Nanobody variants against an IS200-like transposase

The target is the transposase IS200-like protein from Planctomycetota: MPRSARASAGGYCYHVMNRGNARAEVFHKPADFEAFLAIAAEAMVRVPMRVLAYCLLPNHFHLVLWPREDGDLSRWMHWLMTSHVRRYLRHYHSSGHVWQGRFKAFPIQEDEHLLRVIRYVERNALRAGLAERAEAWPWSSLRTFADGPALDPGPAPRGADWLAFVNAPMTDAELAAIRLSVKRDRPYGADAWTRDTARLLGLEYSLQPRGRPRRVRVEDAVGEDDTTQTT

The starting nanobody, numbered sequentially and not by an antibody scheme, is: QVQLVESGGGMVQPGGSLRLSCAASGFSVFLYYMSWVRRAPGKGPEWVSTIEPVDGKTSYAESVEGRFTISRDNAKNTLYLQMNSLKPEDTALYYCAKRLGIENERLSDYWGQGTQVTVSS

The two are predicted to dock like this:
Amino acid sequence: MPRSARASAGGYCYHVMNRGNARAEVFHKPADFEAFLAIAAEAMVRVPMRVLAYCLLPNHFHLVLWPREDGDLSRWMHWLMTSHVRRYLRHYHSSGHVWQGRFKAFPIQEDEHLLRVIRYVERNALRAGLAERAEAWPWSSLRTFADGPALDPGPAPRGADWLAFVNAPMTDAELAAIRLSVKRDRPYGADAWTRDTARLLGLEYSLQPRGRPRRVRVEDAVGEDDTTQTT
Amino acid sequence: QVQLVESGGGMVQPGGSLRLSCAASGFSVFLYYMSWVRRAPGKGPEWVSTIEPVDGKTSYAESVEGRFTISRDNAKNTLYLQMNSLKPEDTALYYCAKRLGIENERLSDYWGQGTQVTVSS
């Protein structure tokens, strides 16, 4: 039940995402993507964070993060989002909400489950039809960006054929399982680990089936305080 | 709202030239696969040309390669098709299309209303 607790625990790997308000594009040109990545790199100077993967899309982003201490995820994300919103509003001479709400996050078991999530993230532009190969999209962790966040290899090493794995199609079952976690903030791992982690982090609600059908997946869960972080 | 508005069609003699425009709103043309598709009388859709996001790599159907050039102007958020050495078989309704995504390995596109090109003597 405590939403802030799930977002603040250190020592877990997390998938993190946010989406533009009303599904609007947030990144309109190369400089917008580059600025976000540069701000993420600066955030690492301010708050310790290990960045394992990312993919920036025109109307949302995905990150895989590995905070060391309780509270680091929330502090790092707050600095990143606040700085980005300030730059955006100044640059575009606009006001109001840039992001749909508070970022969403779910913890990931530090084994092959983590590799599946990193693959999901790095494959996102391919799945969105923005590239015919995952590495062709410039604003993902498959590409080097000099002013962007330095990448940590994480607790689970990638295999030698990583690029082939990222570019191979995901099965419907694999995709549905990750999308359930994105939508509900459900820990992603083996059944026992998922249950135990949900209990430890106060995410038990994410394990229950809802009475309502699934829709536009992961992007519809809305926090109400996205841009209000800055006001 | 995504909107695509094609213009620049008309009647032209064989061997002539036309430049089609596609004014886009609601998204940045630079960031998406953008294509021209045409539909000749009594025929289904035929892919003509595509420009890739960001890097702008272009590709063309064999029937138009060397004669047609796809391009974009990111400042005007507009896609173009320069058509040279036009032939009667180029007569068609020309559509601008934006890639929406890949769903179960199927491509999904959004199309404009189209602009008519007629090549006849």

All structures and binding changes described here are computed predictions, not measurements.

For the candidate carrying F30M, association with the target is predicted to be favored over that of the starting design. In the binder's CDR1, Phe30 rests against target Pro30. Methionine keeps that contact and also reaches target Lys29, probably because a flexible chain follows this loop more easily than a rigid ring. This candidate becomes the template, the best design so far, on which mutations are made and judged.

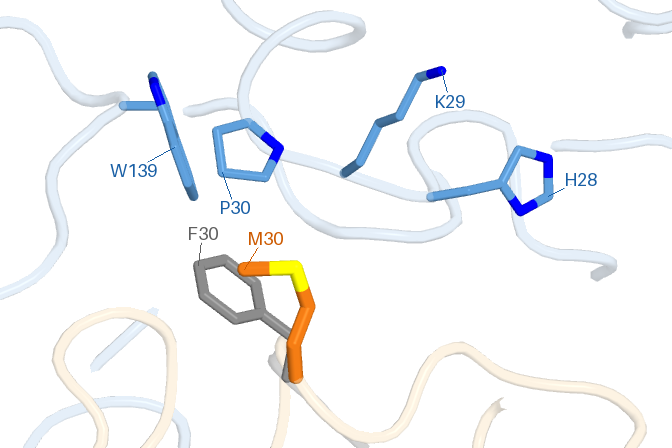
F30M is shown beside target His28, Lys29 and Pro30, with the old side chain gray, the new one orange and target residues blue. These views use one predicted model apiece and draw its polar contacts as dashes; the text goes by what most predictions agree on, which may be fewer bonds.

The takeaway for Y32D with Y33V is that predicted binding deteriorates sharply. In the template, Tyr32 hydrogen-bonds to target Glu25 and lies against target Pro58 and Leu130, while binder Tyr33 covers the target loop from Gly129 to Ala131. The mutant cannot be placed reliably, so its contacts are unknown. Losing the rings and putting an acid near Glu25 could each be costly, and neither mutation is kept.

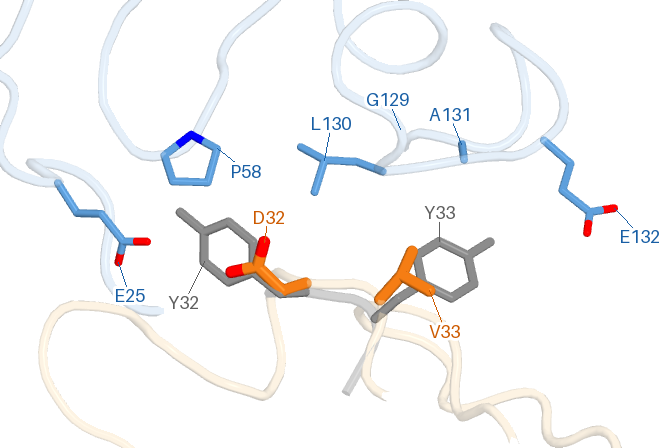
Y32D and Y33V are shown with target Glu25, Pro58 and Gly129 through Glu132.

With L31A and Y32L, the modelled grip on the target is far looser than before. Binder Leu31 normally nestles among target His28, Phe33 and Pro58. This candidate has no dependable docking geometry, but alanine is presumably too short to fill that space, and leucine at 32 cannot supply the tyrosine's hydrogen bond to target Glu25. Either loss could dominate, and the template stands.

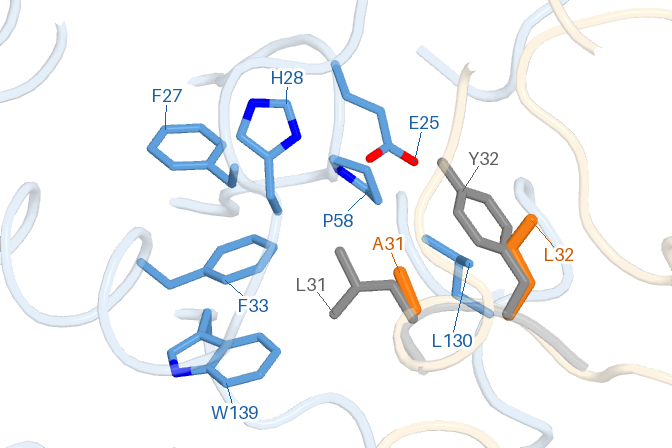
L31A and Y32L are laid onto the earlier design's pose, near target Glu25, His28, Phe33, Pro58 and Leu130.

The S28D candidate seems, in the prediction, to bind far less strongly than the template. Binder Ser28 hydrogen-bonds to target Glu25 through both backbone and side chain, and also to the backbone of target His28. No trustworthy arrangement emerges with aspartate. A likely reason is that a larger, charged group that cannot donate a hydrogen bond replaces a hydroxyl right beside a glutamate. Serine stays.

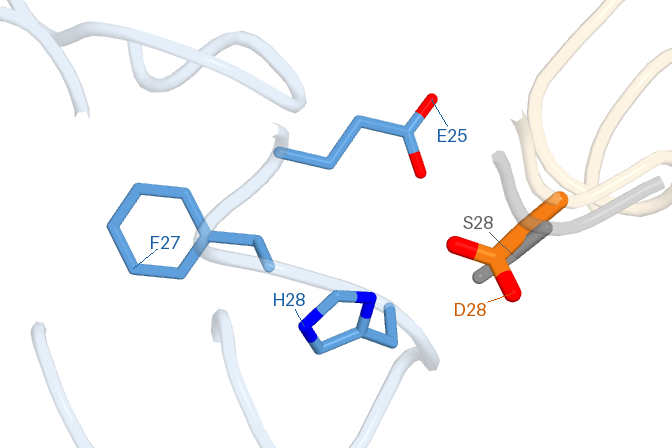
S28D is shown with target Glu25, Phe27 and His28.

In computed binding, the Y33F candidate is improved. The binder's ring still lies along target Gly129, Leu130 and Ala131, and now meets Glu132 as well. The tyrosine hydroxyl has no steady hydrogen bond to the target in the template, so removing it may spare the cost of burying a polar group. The gain comes even though binder Glu52 now sits close to the like charge of target Glu132. Y33F joins F30M in the template.

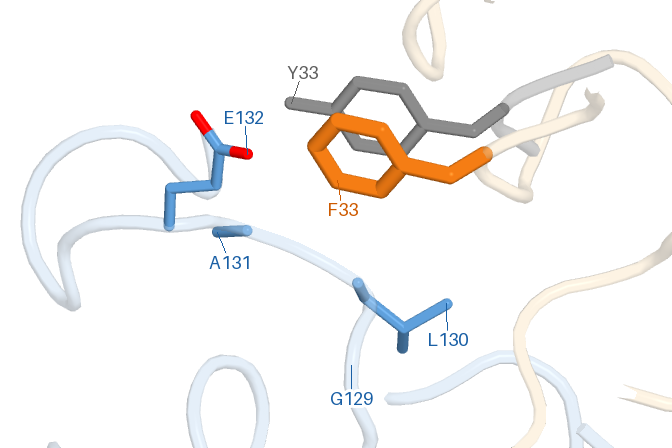
Y33F is shown against target Gly129, Leu130, Ala131 and Glu132.

For the binder carrying L107I, predicted association is on par with the template. Neither leucine nor isoleucine at this CDR3 position makes a lasting contact with the target, which fits a neutral exchange between similar hydrophobic side chains. The template keeps Leu107.

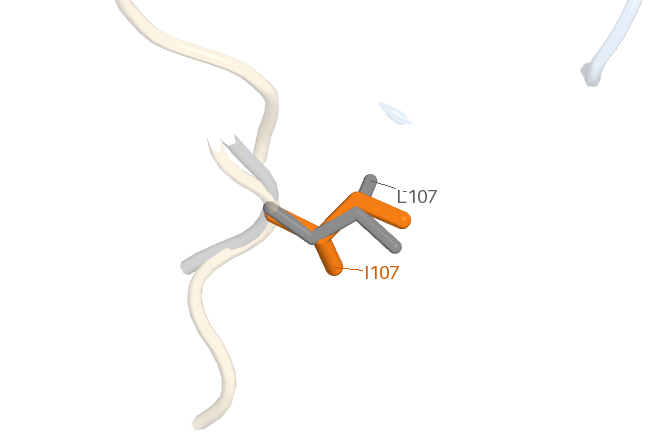
L107I is shown with no target residue close enough to be drawn.

For K98S, the upshot is that modelled binding deteriorates. Binder Lys98, at the base of CDR3, only grazes target Thr228, and serine has no persistent partner on the target. The binder shifts, gaining a backbone hydrogen bond from its Gly101 to target Ala128 and a salt bridge from its Glu105 to target Arg127. Those gains do not explain the decline. Lysine may help shape the loop, and it is retained.

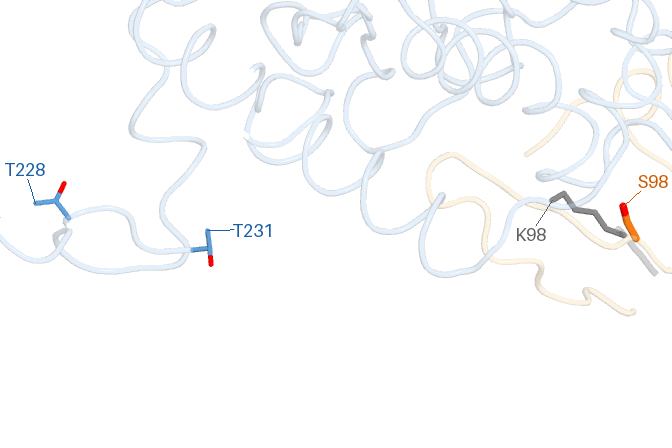
K98S is shown with target Thr228 and Thr231.

The candidate combining I102D and L107I has a predicted grip tighter than before. Binder Ile102 brushes target Leu126, Arg127 and Gly129. After the change, Asp102 only skims Arg127, and binder Ile107 takes up light contact with that same patch. The clearer gains lie elsewhere in CDR3: binder Arg99 forms a salt bridge with target Glu132, binder Gly101 bonds backbone to backbone with target Ala128, and binder Glu103 settles against target Arg179.

The benefit therefore seems to come from how the whole loop sits. Since L107I alone is neutral, Asp102 probably matters, though it may need Ile107 alongside it. Both mutations enter the template.

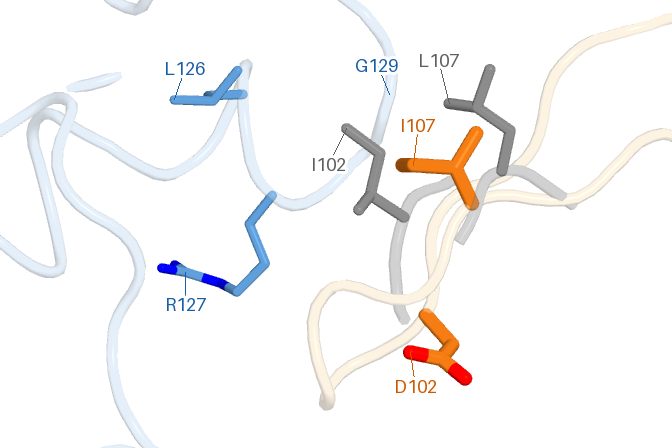
I102D and L107I are shown near target Leu126, Arg127 and Gly129, with the old binder laid onto the new pose.

It appears from the calculation that F33Y binds far less strongly than the template. Either ring at binder position 33 contacts target Leu130, Ala131 and Glu132, so local packing does little to explain the size of the drop. Binder Glu52 moves away from target Glu132, but the salt bridge from binder Arg106 to target Asp172 is lost. The direction agrees with the earlier Y33F result and suggests that the hydroxyl is unwelcome here. Phenylalanine stays.

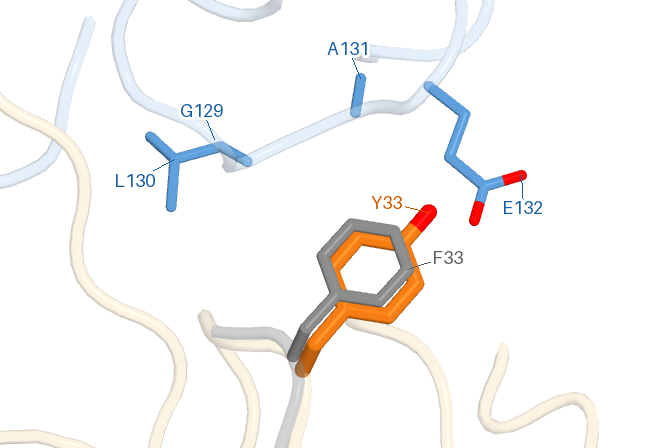
F33Y is shown beside the target loop from Gly129 to Glu132.

As for predicted binding, the L31N candidate is severely impaired. Asparagine keeps the leucine's contacts with target Phe33 and Pro58 and adds a hydrogen bond to the backbone of target Phe27, but gives up target His28. Binder Ser28 and Met30 gain some packing, while the salt bridges from binder Glu103 and Arg106 to target Arg179 and Asp172 disappear. The new bond apparently cannot repay putting an amide into a largely nonpolar niche, and leucine is kept.

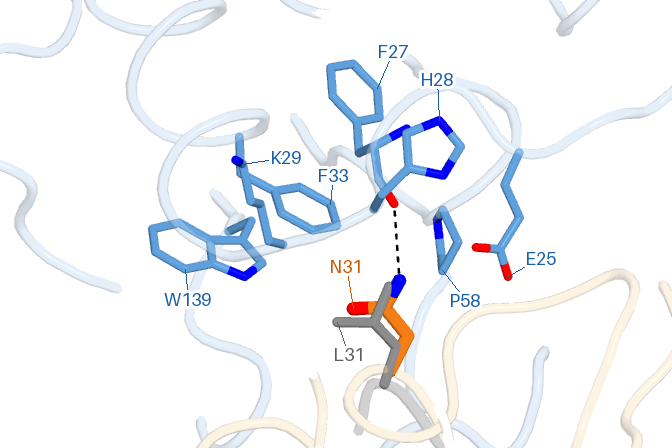
L31N is shown among target Phe27, His28, Phe33 and Pro58.

With Y32K and E103Y, computed association is strongly disfavored relative to the template. Binder Lys32 forms a salt bridge with target Glu25 and still touches target Leu130, but lacks the ring's contact with target Pro58. Binder Tyr103 trades the salt bridge to target Arg179 for a hydrogen bond and spreads over target Leu175, Val218, Ala221 and Val222.

The binder also moves, so that its Glu105 leaves target Arg127 and Leu175 and its Arg106 loses target Asp172. The added contacts seem a poor exchange for the original fit, although neither mutation can be blamed alone. Both are dropped.

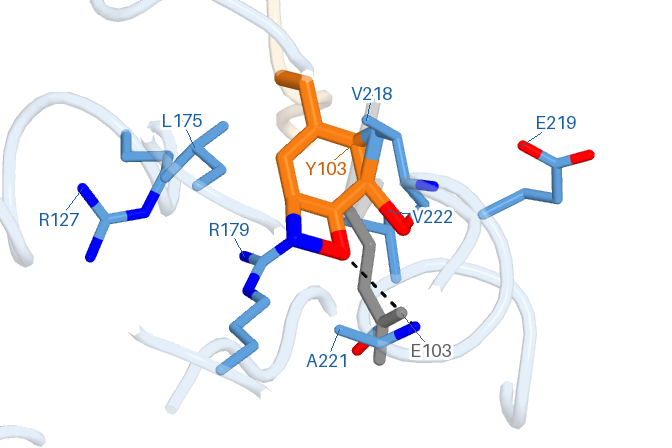
E103Y is shown near target Leu175, Arg179, Val218, Ala221 and Val222, with the old binder laid onto the new pose.

The takeaway for S28N is a steep fall in expected binding. Asparagine preserves the hydrogen bond to the backbone of target His28 but loses the serine's bonds to target Glu25. Farther off, CDR3 loses contact with target Leu175 and Asp172. Because a neutral amide fares badly too, charge is unlikely to be the whole problem with aspartate, and the site probably needs the serine's compact geometry. The template is unchanged.

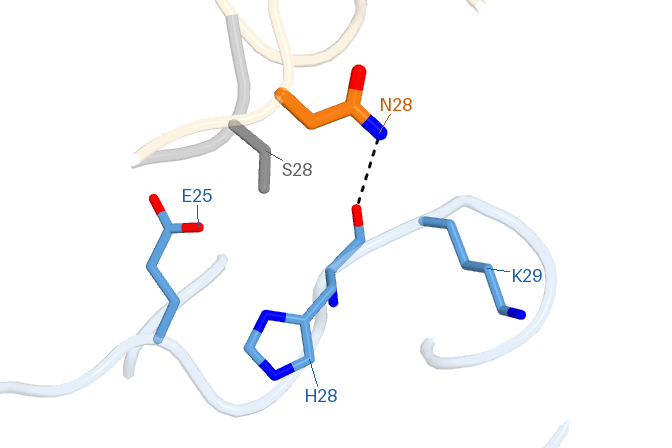
S28N is shown with target Glu25, His28 and Lys29.

With N104S and E105Y, the predicted hold on the target is much looser than before. Binder Asn104 hydrogen-bonds to target Arg179, whereas the shorter serine finds no stable partner. Binder Glu105 pairs with target Arg123 and lies against target Arg127 and Leu175, and tyrosine keeps only the Arg127 contact. The salt bridges of binder Glu103 and Arg106 go as well. This stretch seems to work as a connected polar network facing the target's helices, and the pair is set aside without either mutation being singled out.

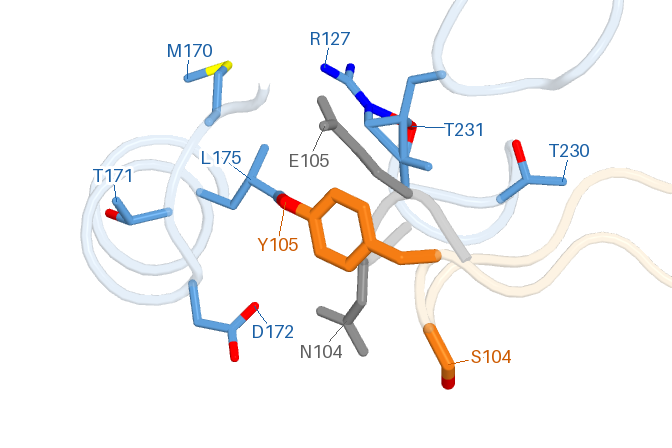
N104S and E105Y are shown with target Arg127, Asp172 and Leu175.

The S28P candidate appears, as modelled, to bind far more weakly than the template. Proline leans on target His28 but makes none of the serine's hydrogen bonds, as expected of a residue with neither a hydroxyl nor a backbone NH. Binder Leu31 gains contact with target Trp139, yet binder Tyr32 comes off target Pro58, and CDR3 again loses target Leu175 and Asp172. The missing bonds to target Glu25 are a plausible cause shared with S28N, and Ser28 remains.

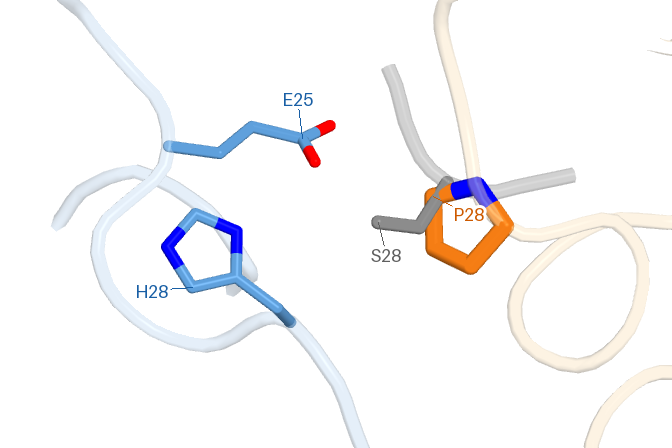
S28P is shown beside target Glu25 and His28.

In terms of predicted binding, the candidate with F27R and G101S is impaired. Binder Phe27 has only glancing contact with target Glu25, while arginine hydrogen-bonds to target His28 and reaches target Tyr92. Binder Ser101 touches target Ala128 but lacks the glycine's backbone hydrogen bond to it. The binder repositions, its Ser28 loses part of its hydrogen bonding, and its Glu103 no longer rests on target Arg179. These losses may outweigh the arginine's gains, and neither mutation is carried forward.

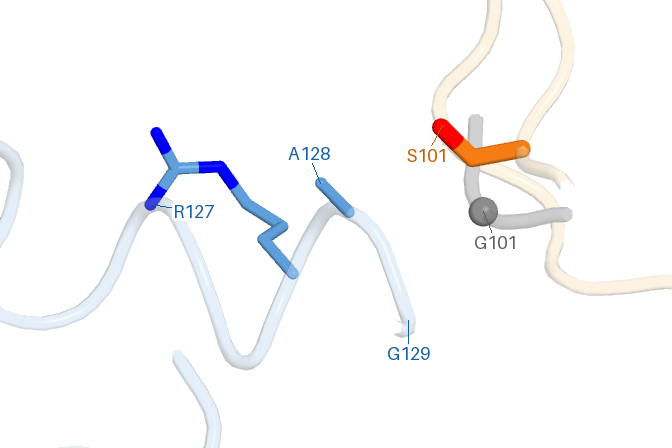
G101S is shown with target Arg127, Ala128 and Gly129.

For the binder carrying R99H and N104Q, association is predicted to be heavily disfavored against the template. Binder Arg99 lies over target Gly129 and pairs with target Glu132, while the shorter, mostly neutral histidine holds neither. Binder Gln104 loses the asparagine's bond to target Arg179 and merely brushes target Arg19 and Arg23. The binder shifts, and its Glu105 parts from target Arg123 and Arg127. Either mutation could unseat CDR3, and the template stands.

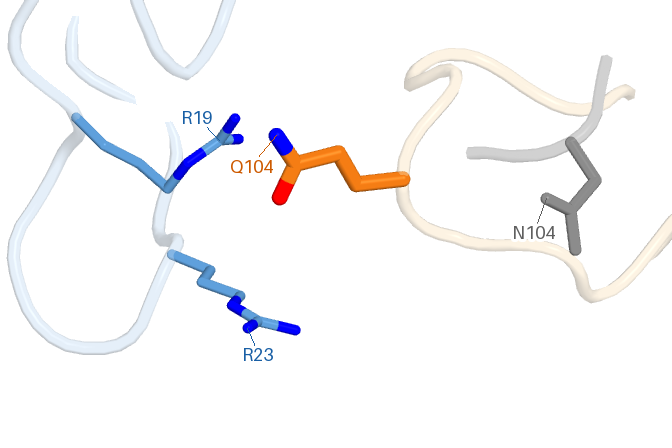
N104Q is shown near target Arg19 and Arg23, with the old binder laid onto the new pose.

For F33E with D102Y, the upshot is that computed binding deteriorates greatly. In the template, Phe33 covers target Leu130, Ala131 and Glu132, while binder Asp102 only skims target Arg127. The mutant's placement is too uncertain to read contacts from. Glutamate would replace nonpolar packing with a charge near Glu132, and a bulky tyrosine might disturb CDR3, but their shares are unknown. Neither is adopted.

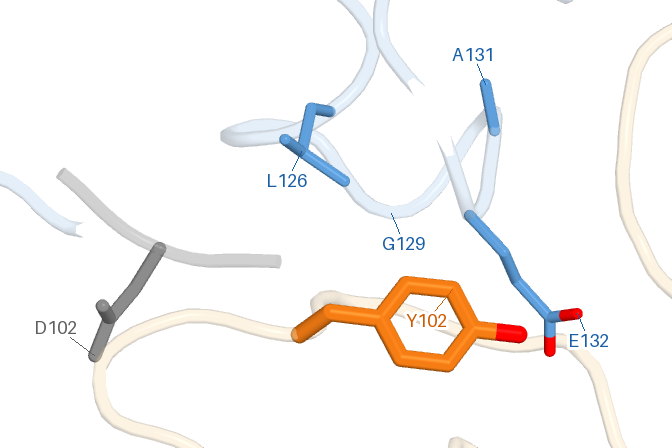
D102Y is laid onto the earlier design's pose, near target Leu126, Gly129, Ala131 and Glu132.

The best design of the series carries F30M, Y33F, I102D and L107I. It is predicted to bind far better than the start, and its interface is modelled with confidence.

Its sequence is: QVQLVESGGGMVQPGGSLRLSCAASGFSVMLYFMSWVRRAPGKGPEWVSTIEPVDGKTSYAESVEGRFTISRDNAKNTLYLQMNSLKPEDTALYYCAKRLGDENERISDYWGQGTQVTVSS

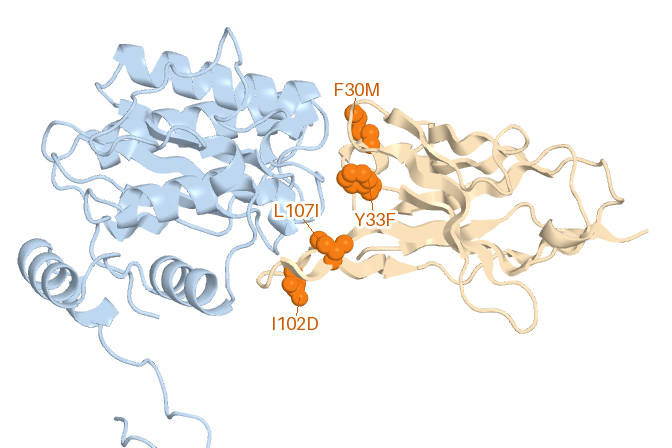
The whole final complex is shown with the target pale blue, the binder pale orange and the side chains that differ from the start as orange spheres.

The predictions favor a CDR1 that fits closely against the target's loops. That means a small hydrogen-bonding serine at 28 for target Glu25 and His28, methionine over phenylalanine at 30, and a nonpolar leucine at 31 against target Phe33 and Pro58. At binder position 33, phenylalanine is preferred to tyrosine along target Leu130 to Glu132. Tyrosine at 32 combines packing with a bond to target Glu25, although it is only ever replaced alongside another mutation. In CDR2, Val54 rests on target Pro138 and Trp139 and is untested.

In CDR3, the predictions favor complementary charges and polar groups. Binder Arg99 faces target Glu132, binder Glu103 and Asn104 face target Arg179, binder Glu105 faces target Arg123, and binder Arg106 faces target Asp172, while binder Gly101 bonds to the target's backbone. Support for these roles comes from modelled contacts and paired mutations. Binder Lys98 and the pairing of Asp102 with Ile107 are favored despite little direct contact, perhaps because they position the loop.

The changes to avoid, as modelled, are replacing the binder's Ser28, adding polarity at 31 or 33, removing the rings at 32 and 33, and accepting new local contacts at the expense of the CDR3 salt bridges.